The target is formamidopyrimidine-DNA glycosylase from Prochlorococcus.

Target sequence: MPELPEVETVKRGLKNRLKDFYIHDVEVITPRSISSEGGSKAFVKNIIGLKSGEWTRRGKYLICSLHSSDREEIAGWWVVHLRMTGQFQWFQKKTKSCKHTRVRIWNKDGAEIRFVDTRNFGQMWWISPTFLPTEKITGLKKLGPEPFSKEFNPFYLQESLKKRKRSIKSSLLDQSIVAGAGNIYADESLFQAGILPTKESKKLNKTEIKKICTSLTHILKISIGEGGTSFKDFRDLEGVNGKYGGQAWVYGRENKPCRKCGVKILKAKVAGRGTHWCPNCQK

Starting minibinder sequence: SDEEADEILLRDVREVIAEVRRMLREARAEKNKDKEFIAFLEEYLAMHLAQERRALRRLAAYRQ

This is the structural model for those sequences.
């Protein structure tokens, strides 16, 4: 499942391939992939003839401004959430549709950006220029600060957690606390911080909060540089696998020796998710 | 390529190492030192130095 590093990798690929991309044709093969009002018909009608502008990332959401091609004013927004298995593929020339293709978008030269989604949980929106995406997409409206922003800091995190009885793992997965962390990078950051994933959030002291902020930020930065984690089919637009998996300290390493102390990594359900930790290194 | 990925990893790990060294200097200079946080940063630095060493070994192997 794509988390912040994987989505950032996709965003960078889209930025490179779709800067000033003139949308000539659109085919929605699977209408369920379109989550905006009016469904696939409205999506197609409203984005044909527009030019893609800047691609940005907010949490796990990809956001593209859409512009009238001749005046450069904003004419709408294209928002994407990859969910579990969504990915983009770039084709320079017209190419046959493949299995699990959900949406195809071409420029007039025949270059295609294709949305492929094995499990079909991925979502796309077209948002009218009279709204900001945050006004129409609840999950986007409710996002907490970006981990790399000044708003995400030890004081903020301590204040956000001081009354939460739920586990720190659960709090790091809560997109309203910090945007973009998921199962992999919550486990990895808690290992580096030396903190048990089951520890009650409100019981974390100032020092433990500083450890979490430090480790989460650095883990995510390193993973972005590696192109994220690929355990199965995640690839960037260029077809390249993410390499963070080989650097993992605990995730996916149950019953293997901890790289730091040699004690076997444990796995159990925490916050409804498979959770990995070292029982010696994490307190 | 794997080599390009490891070159980027090395650069990023070295930036983290430099930041952690700065954080250690600042934490050690505080009037009311947080000894637990200093100990954490020392172990955390060691982890990243080991990561740097592993990346350097892989880069040397690609170039053989």
């Amino acid at each position: 499942m794509p988390e912040l590093p994987e989505v950032e990798t996709v965003k960078r690929g889209l930025k490179n391939r779709l800067k000033d991309f003139y949308i000539h044709d659109v085919e929605v093969i699977t209408p369920r992939s379109i989550s905006s009002e009016g469904g696939s018909k409205a999506f197609v009608k409203n984005i044909i003839g527009l030019k893609s502008g800047e691609w940005t990332r907010r949490g796990k959401y990809l956001i593209c401004s859409l512009h009238s091609s001749d005046r450069e004013e904003i004419a709408g927004w294209w928002v994407v959430h990859l969910r579990m298995t969504g990915q983009f593929q770039w084709f320079q020339k017209k190419t046959k549709s493949c299995k699990h293709t959900r949406v195809r978008i071409w420029n007039k030269d025949g270059a295609e950006i294709r949305f492929v989604d094995t499990r079909n949980f991925g979502q796309m929106w077209w948002i009218s220029p009279t709204f900001l995406p945050t006004e129409k997409i609840t999950g986007l409206k409710k996002l907490g600060p970006e981990p790399f922003s000044k708003e995400f800091n030890p004081f903020y995190l301590q204040e956000s957690l001081k009354k939460r009885k739920r586990s720190i793992k659960s709090s790091l997965l809560d997109q309203s606390i910090v945007a973009g962390a998921g199962n992999i990078y919550a486990d990895e950051s808690l290992f580096q911080a030396g903190i048990l994933p089951t520890k009650e959030s409100k019981k974390l002291n100032k020092t433990e909060i500083k450890k979490i902020c430090t480790s989460l930020t650095h883990i995510l930065k390193i993973s972005i540089g590696e192109g994220g984690t690929s355990f199965k089919d995640f690839r960037d637009l260029e077809g390249v696998n993410g390499k963070y998996g080989g650097q993992a300290w605990v995730y996916g390493r149950e019953n293997k020796p901890c790289r730091k102390c040699g004690v076997k990594i444990l796995k159990a359900k925490v916050a409804g998710r498979g959770t990995h930790w070292c029982p010696n290194c994490q307190k | 390529s794997d080599e390009e990925a490891d070159e980027i990893l090395l650069r990023d790990v070295r930036e983290v190492i430099a930041e952690v060294r700065r954080m250690l200097r600042e934490a050690r200079a505080e009037k009311n030192k947080d000894k637990e946080f200093i100990a954490f940063l020392e172990e955390y630095l060691a982890m990243h130095l080991a990561q740097e060493r592993r990346a350097l070994r892989r880069l040397a192997a690609y170039r053989q």

All structures and outcomes described here are computed predictions, not laboratory measurements.

What does E36F, in the binder's second helix, do to the starting design?

Prediction: The substitution is very harmful. E36 lies against target T207 and K211 and forms a salt bridge with the lysine. Phenylalanine cannot pair with that charge, and the binder adopts a different pose, with F36 against target S170 and L173. The starting design remains the parent sequence, from which the next variant is made.

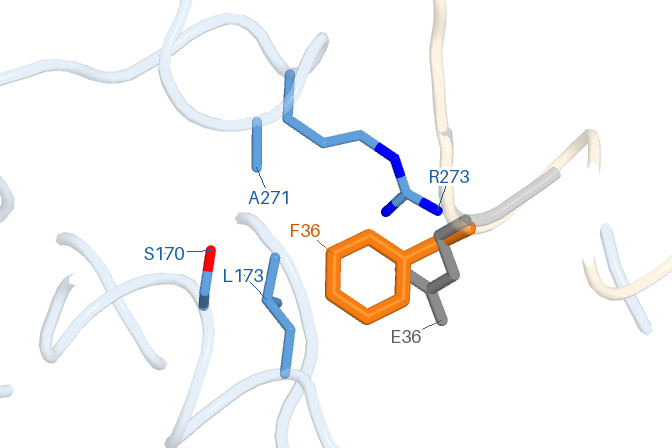
E36F with target S170, L173, A271 and R273, the old binder overlaid on the new pose (old side chain gray, new orange, target residues blue). Here and below, any dashes link polar atoms that lie close in one sampled model; a bond that most other predictions lack is treated as absent in the text.

How does E19D, in the first helix, compare?

Prediction: Affinity falls sharply. E19 touches and hydrogen-bonds to target H218. Aspartate keeps the charge but is one carbon shorter, perhaps too short for that bond. The binder docks differently, with D19 paired with target K243 but also close to the like charge of target E226.

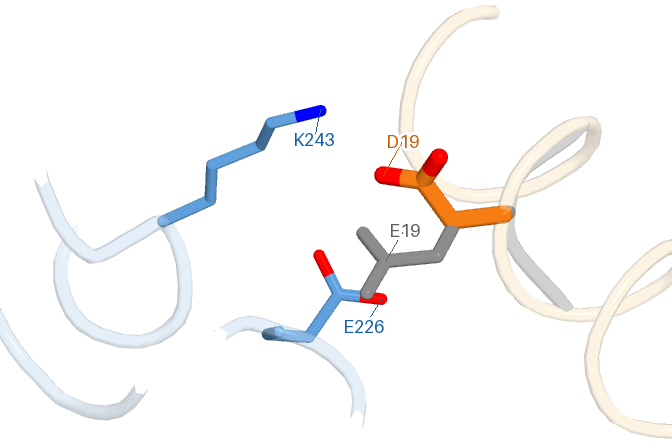
E19D with target E226 and K243, the old binder overlaid on the new pose.

What follows from R58V, late in the second helix?

Prediction: This variant is much worse. R58 only grazes target Q247, and V58 makes no lasting contact. The pose shifts, separating binder Y44 from target S215 and binder M47 from target Q192. The slight original contact hardly explains so large a loss, though valine's low helix propensity may contribute.

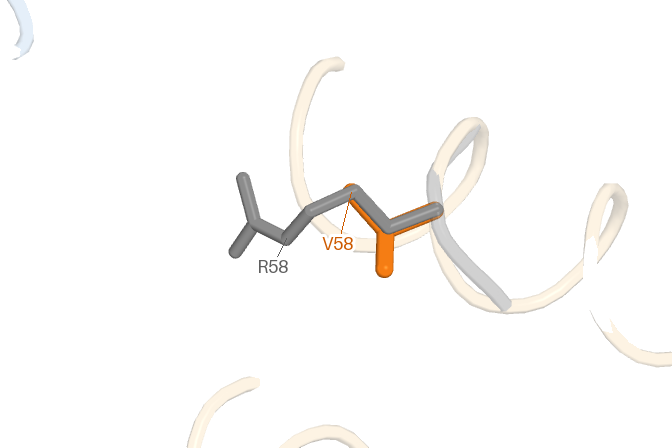
R58V, the old binder overlaid on the new pose, with no target residue close enough to show.

And L9R, in the first helix?

Prediction: Affinity drops steeply. L9 rests against target E226. Although arginine could in principle pair with that glutamate, the variant cannot be placed reliably on the target. The position may need a compact, nonpolar side chain.

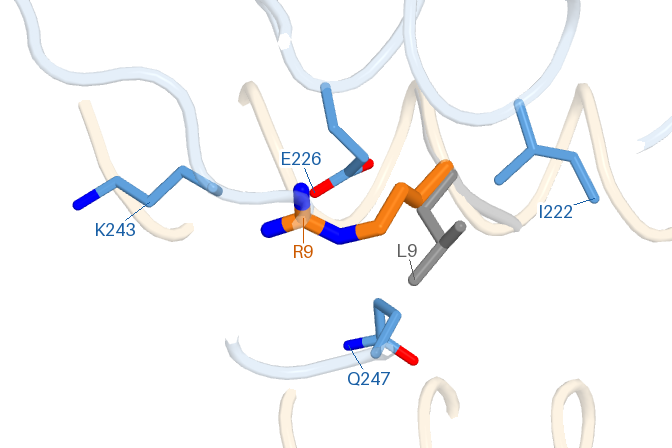
L9R overlaid on the earlier pose, with target I222, E226, K243 and Q247.

What is the effect of M47H, in the second helix?

Prediction: It does considerable harm. M47 lies against target Q192 and W249, whereas H47 meets target S35 in a shifted pose, and binder Y44 loses contact with target Q192, T214 and S215. A flexible, nonpolar methionine probably fits beside the tryptophan better than a rigid, polar ring.

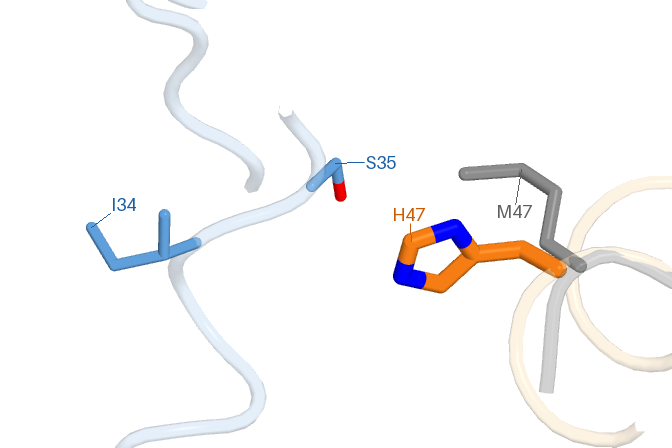
M47H with target I34 and S35, the old binder overlaid on the new pose.

Where does D12Y, in the first helix, lead?

Prediction: Affinity rises. D12 merely brushes target K221 and G225, while Y12 lies against K221, I224 and G225 and hydrogen-bonds to target R12. The ring probably covers surface that aspartate cannot, including the room left by glycine's lack of a side chain. Binder V16 and E19 also engage target K221, though Y44 loses target S215 and M47 loses target Q192. This variant becomes the parent sequence.

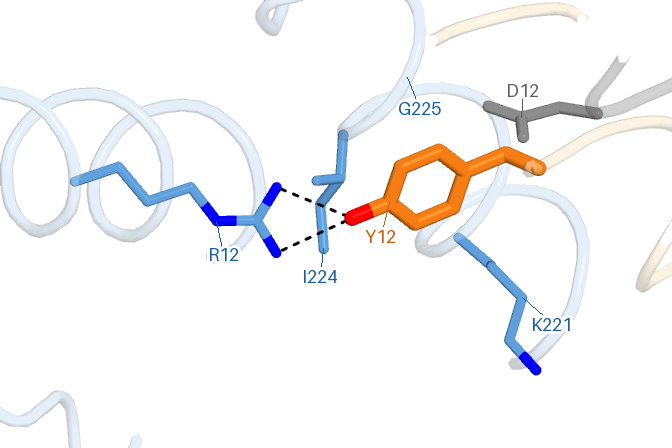
D12Y with target R12, K221, I224 and G225.

What about K31R, in the loop between the binder's helices?

Prediction: The substitution is harmless but brings no gain. Neither residue keeps in contact with the target, and both are positively charged. Binder E19 fits less closely against target H218, at no evident cost. The parent sequence keeps K31.

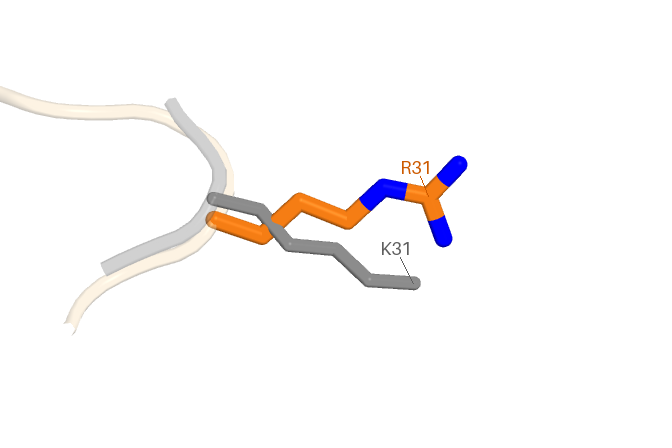
K31R, with no target residue close enough to show.

How does the binder respond to D2F, near its N-terminus?

Prediction: Affinity stays about level. In the parent sequence, D2 has only a marginal contact with target K243, and F2 finds no steady partner, so little seems to be at stake. Binder Y44 regains target S215 without clear benefit. D2 stays.

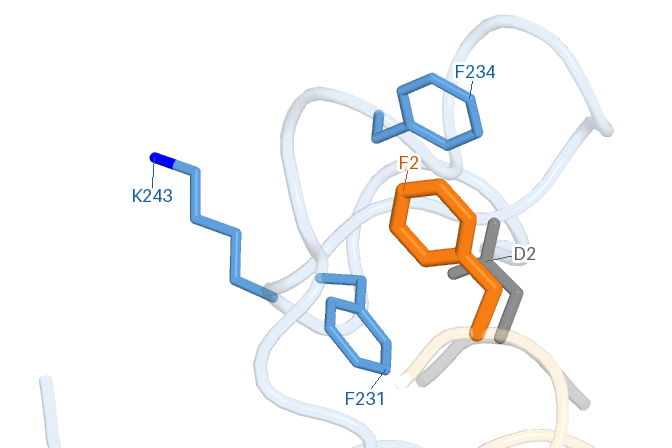
D2F with target F231, F234 and K243.

What happens with F37E, early in the second helix?

Prediction: Affinity falls a long way. F37 rests against target K210 and K211. Lysines might seem to invite a glutamate, but this variant has no dependable pose. Their long hydrocarbon stems probably make a good bed for an aromatic ring, which a carboxylate cannot replace.

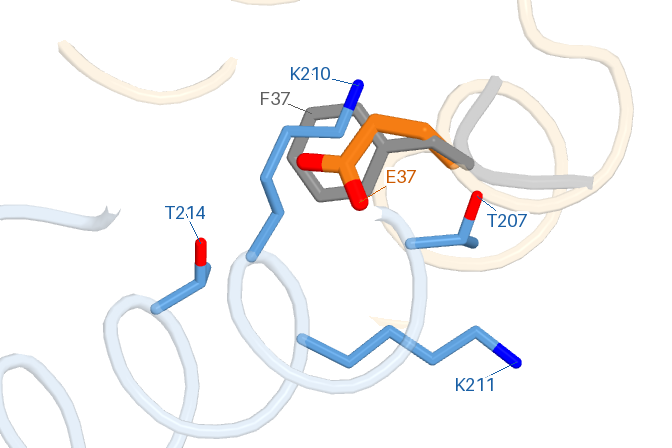
F37E overlaid on the earlier pose, with target T207, K210, K211 and T214.

How does F40Y, one turn further along, fare?

Prediction: It is harmless, with no clear advantage. Both rings contact target K211 and T214, and tyrosine adds hydrogen bonds to the backbone of target K211 and S215 and to the serine's side chain. Binder M47 regains target Q192, while Y44 loses its hydrogen bond to that residue. The new bonds may only repay the cost of taking a hydroxyl out of water. F40 is retained.

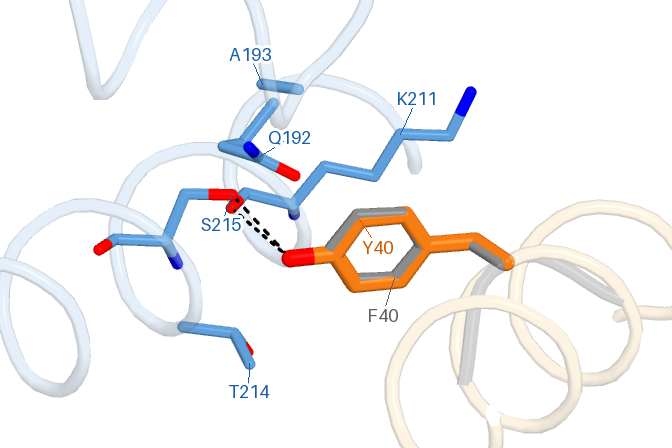
F40Y with target Q192, A193, K211, T214 and S215.

What does L41Y do at the neighboring position?

Prediction: The substitution is severely harmful. L41 makes only glancing contact with target T214, yet with tyrosine no reliable complex emerges. The contacts do not explain this; the larger ring may crowd the interface or disturb the binder's own helices.

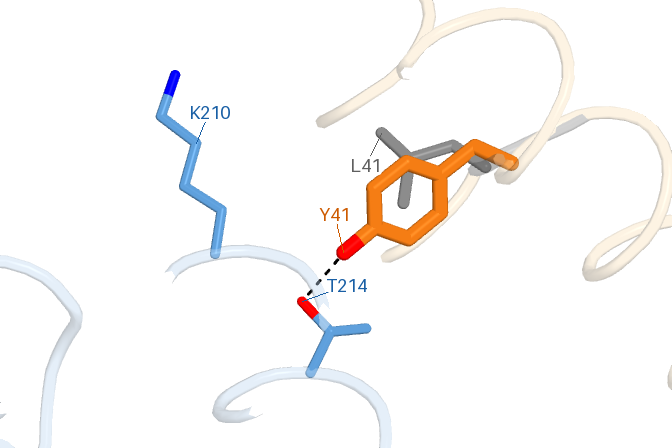
L41Y with target K210 and T214.

What comes of Y44M, in the middle of the second helix?

Prediction: This substitution is helpful. Y44 contacts target Q192, T214 and H218 and hydrogen-bonds to Q192. M44 keeps the same neighbors without that bond, suggesting that nonpolar fit matters more here than a hydroxyl. Binder F40 gains contact with target Q192, while E36 sits less snugly against target K211. The variant, carrying D12Y and Y44M, becomes the parent sequence.

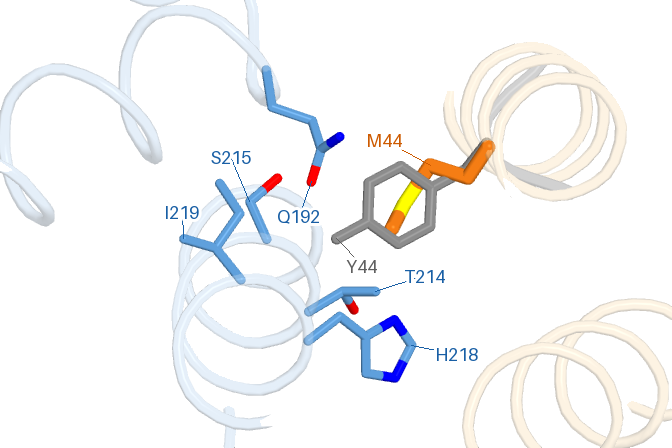
Y44M with target Q192, T214, S215, H218 and I219.

And M44F, at the same position?

Prediction: Affinity is essentially unchanged. F44 keeps target T214 and H218 and trades Q192 for S215, while binder M47 takes over from F40 in touching target Q192. Since phenylalanine matches methionine, tyrosine's drawback is probably its hydroxyl rather than its ring. M44 stays.

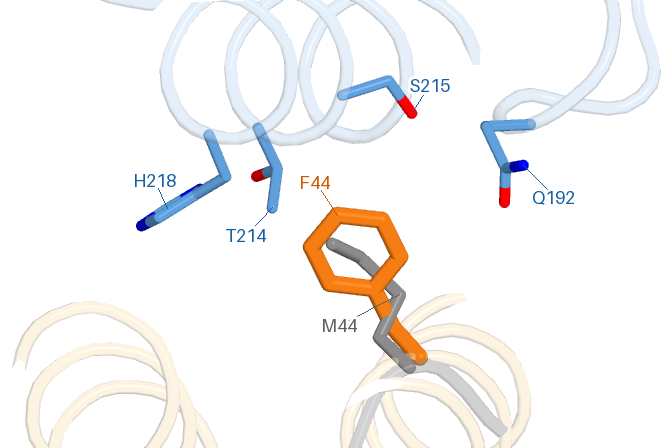
M44F with target Q192, T214, S215 and H218.

What does Q51N, further along the second helix, change?

Prediction: Affinity holds roughly steady. Q51 only skims target I222, E226 and Q247, and the shorter asparagine has no persistent contact. Binder F40 loses target Q192 and H48 loses target I222, apparently at little cost. The parent sequence keeps Q51.

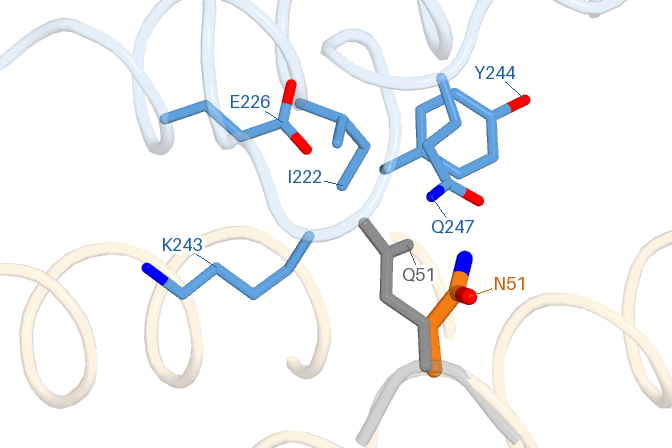
Q51N with target I222, E226, K243, Y244 and Q247.

The best design overall carries D12Y and Y44M. It is predicted to be far better than the starting design, and its interface is modelled with confidence.

Final sequence: SDEEADEILLRYVREVIAEVRRMLREARAEKNKDKEFIAFLEEMLAMHLAQERRALRRLAAYRQ

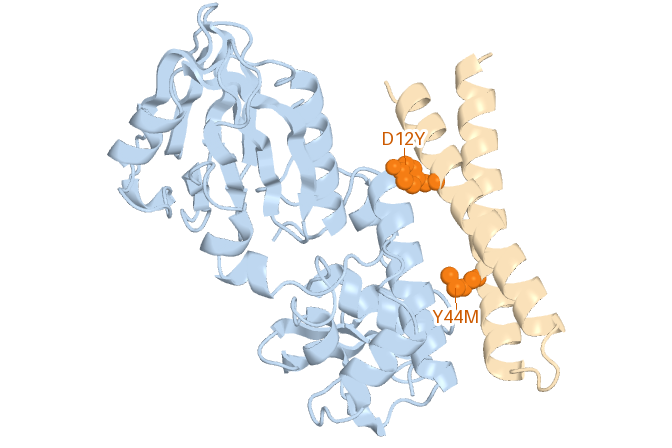
The final complex, with the target pale blue, the binder pale orange and the substituted side chains as orange spheres.

What, then, does this target want from a binder? The predictions favor largely nonpolar side chains along the target surface from T207 to E226. On the binder's first helix, L9, V13, V16 and M23 provide them, and Y12 adds a ring over target K221, I224 and G225 with a hydrogen bond to target R12. On the second, they favor phenylalanine at 37, phenylalanine or tyrosine at 40, methionine or phenylalanine at 44, and methionine at 47 beside target W249.

Binder D34, E36 and E43 form modelled salt bridges with target K210, K211 and K260, respectively, though only E36 is tested by substitution. Positions 2, 31 and 51 tolerate the changes tried. The predictions argue against charge in place of L9 or F37, a shorter acid at 19, phenylalanine at 36, tyrosine at 41, histidine at 47 and valine at 58. Neither an extra hydrogen bond nor an opposite charge nearby guarantees a predicted gain, and a residue with little target contact can still matter greatly.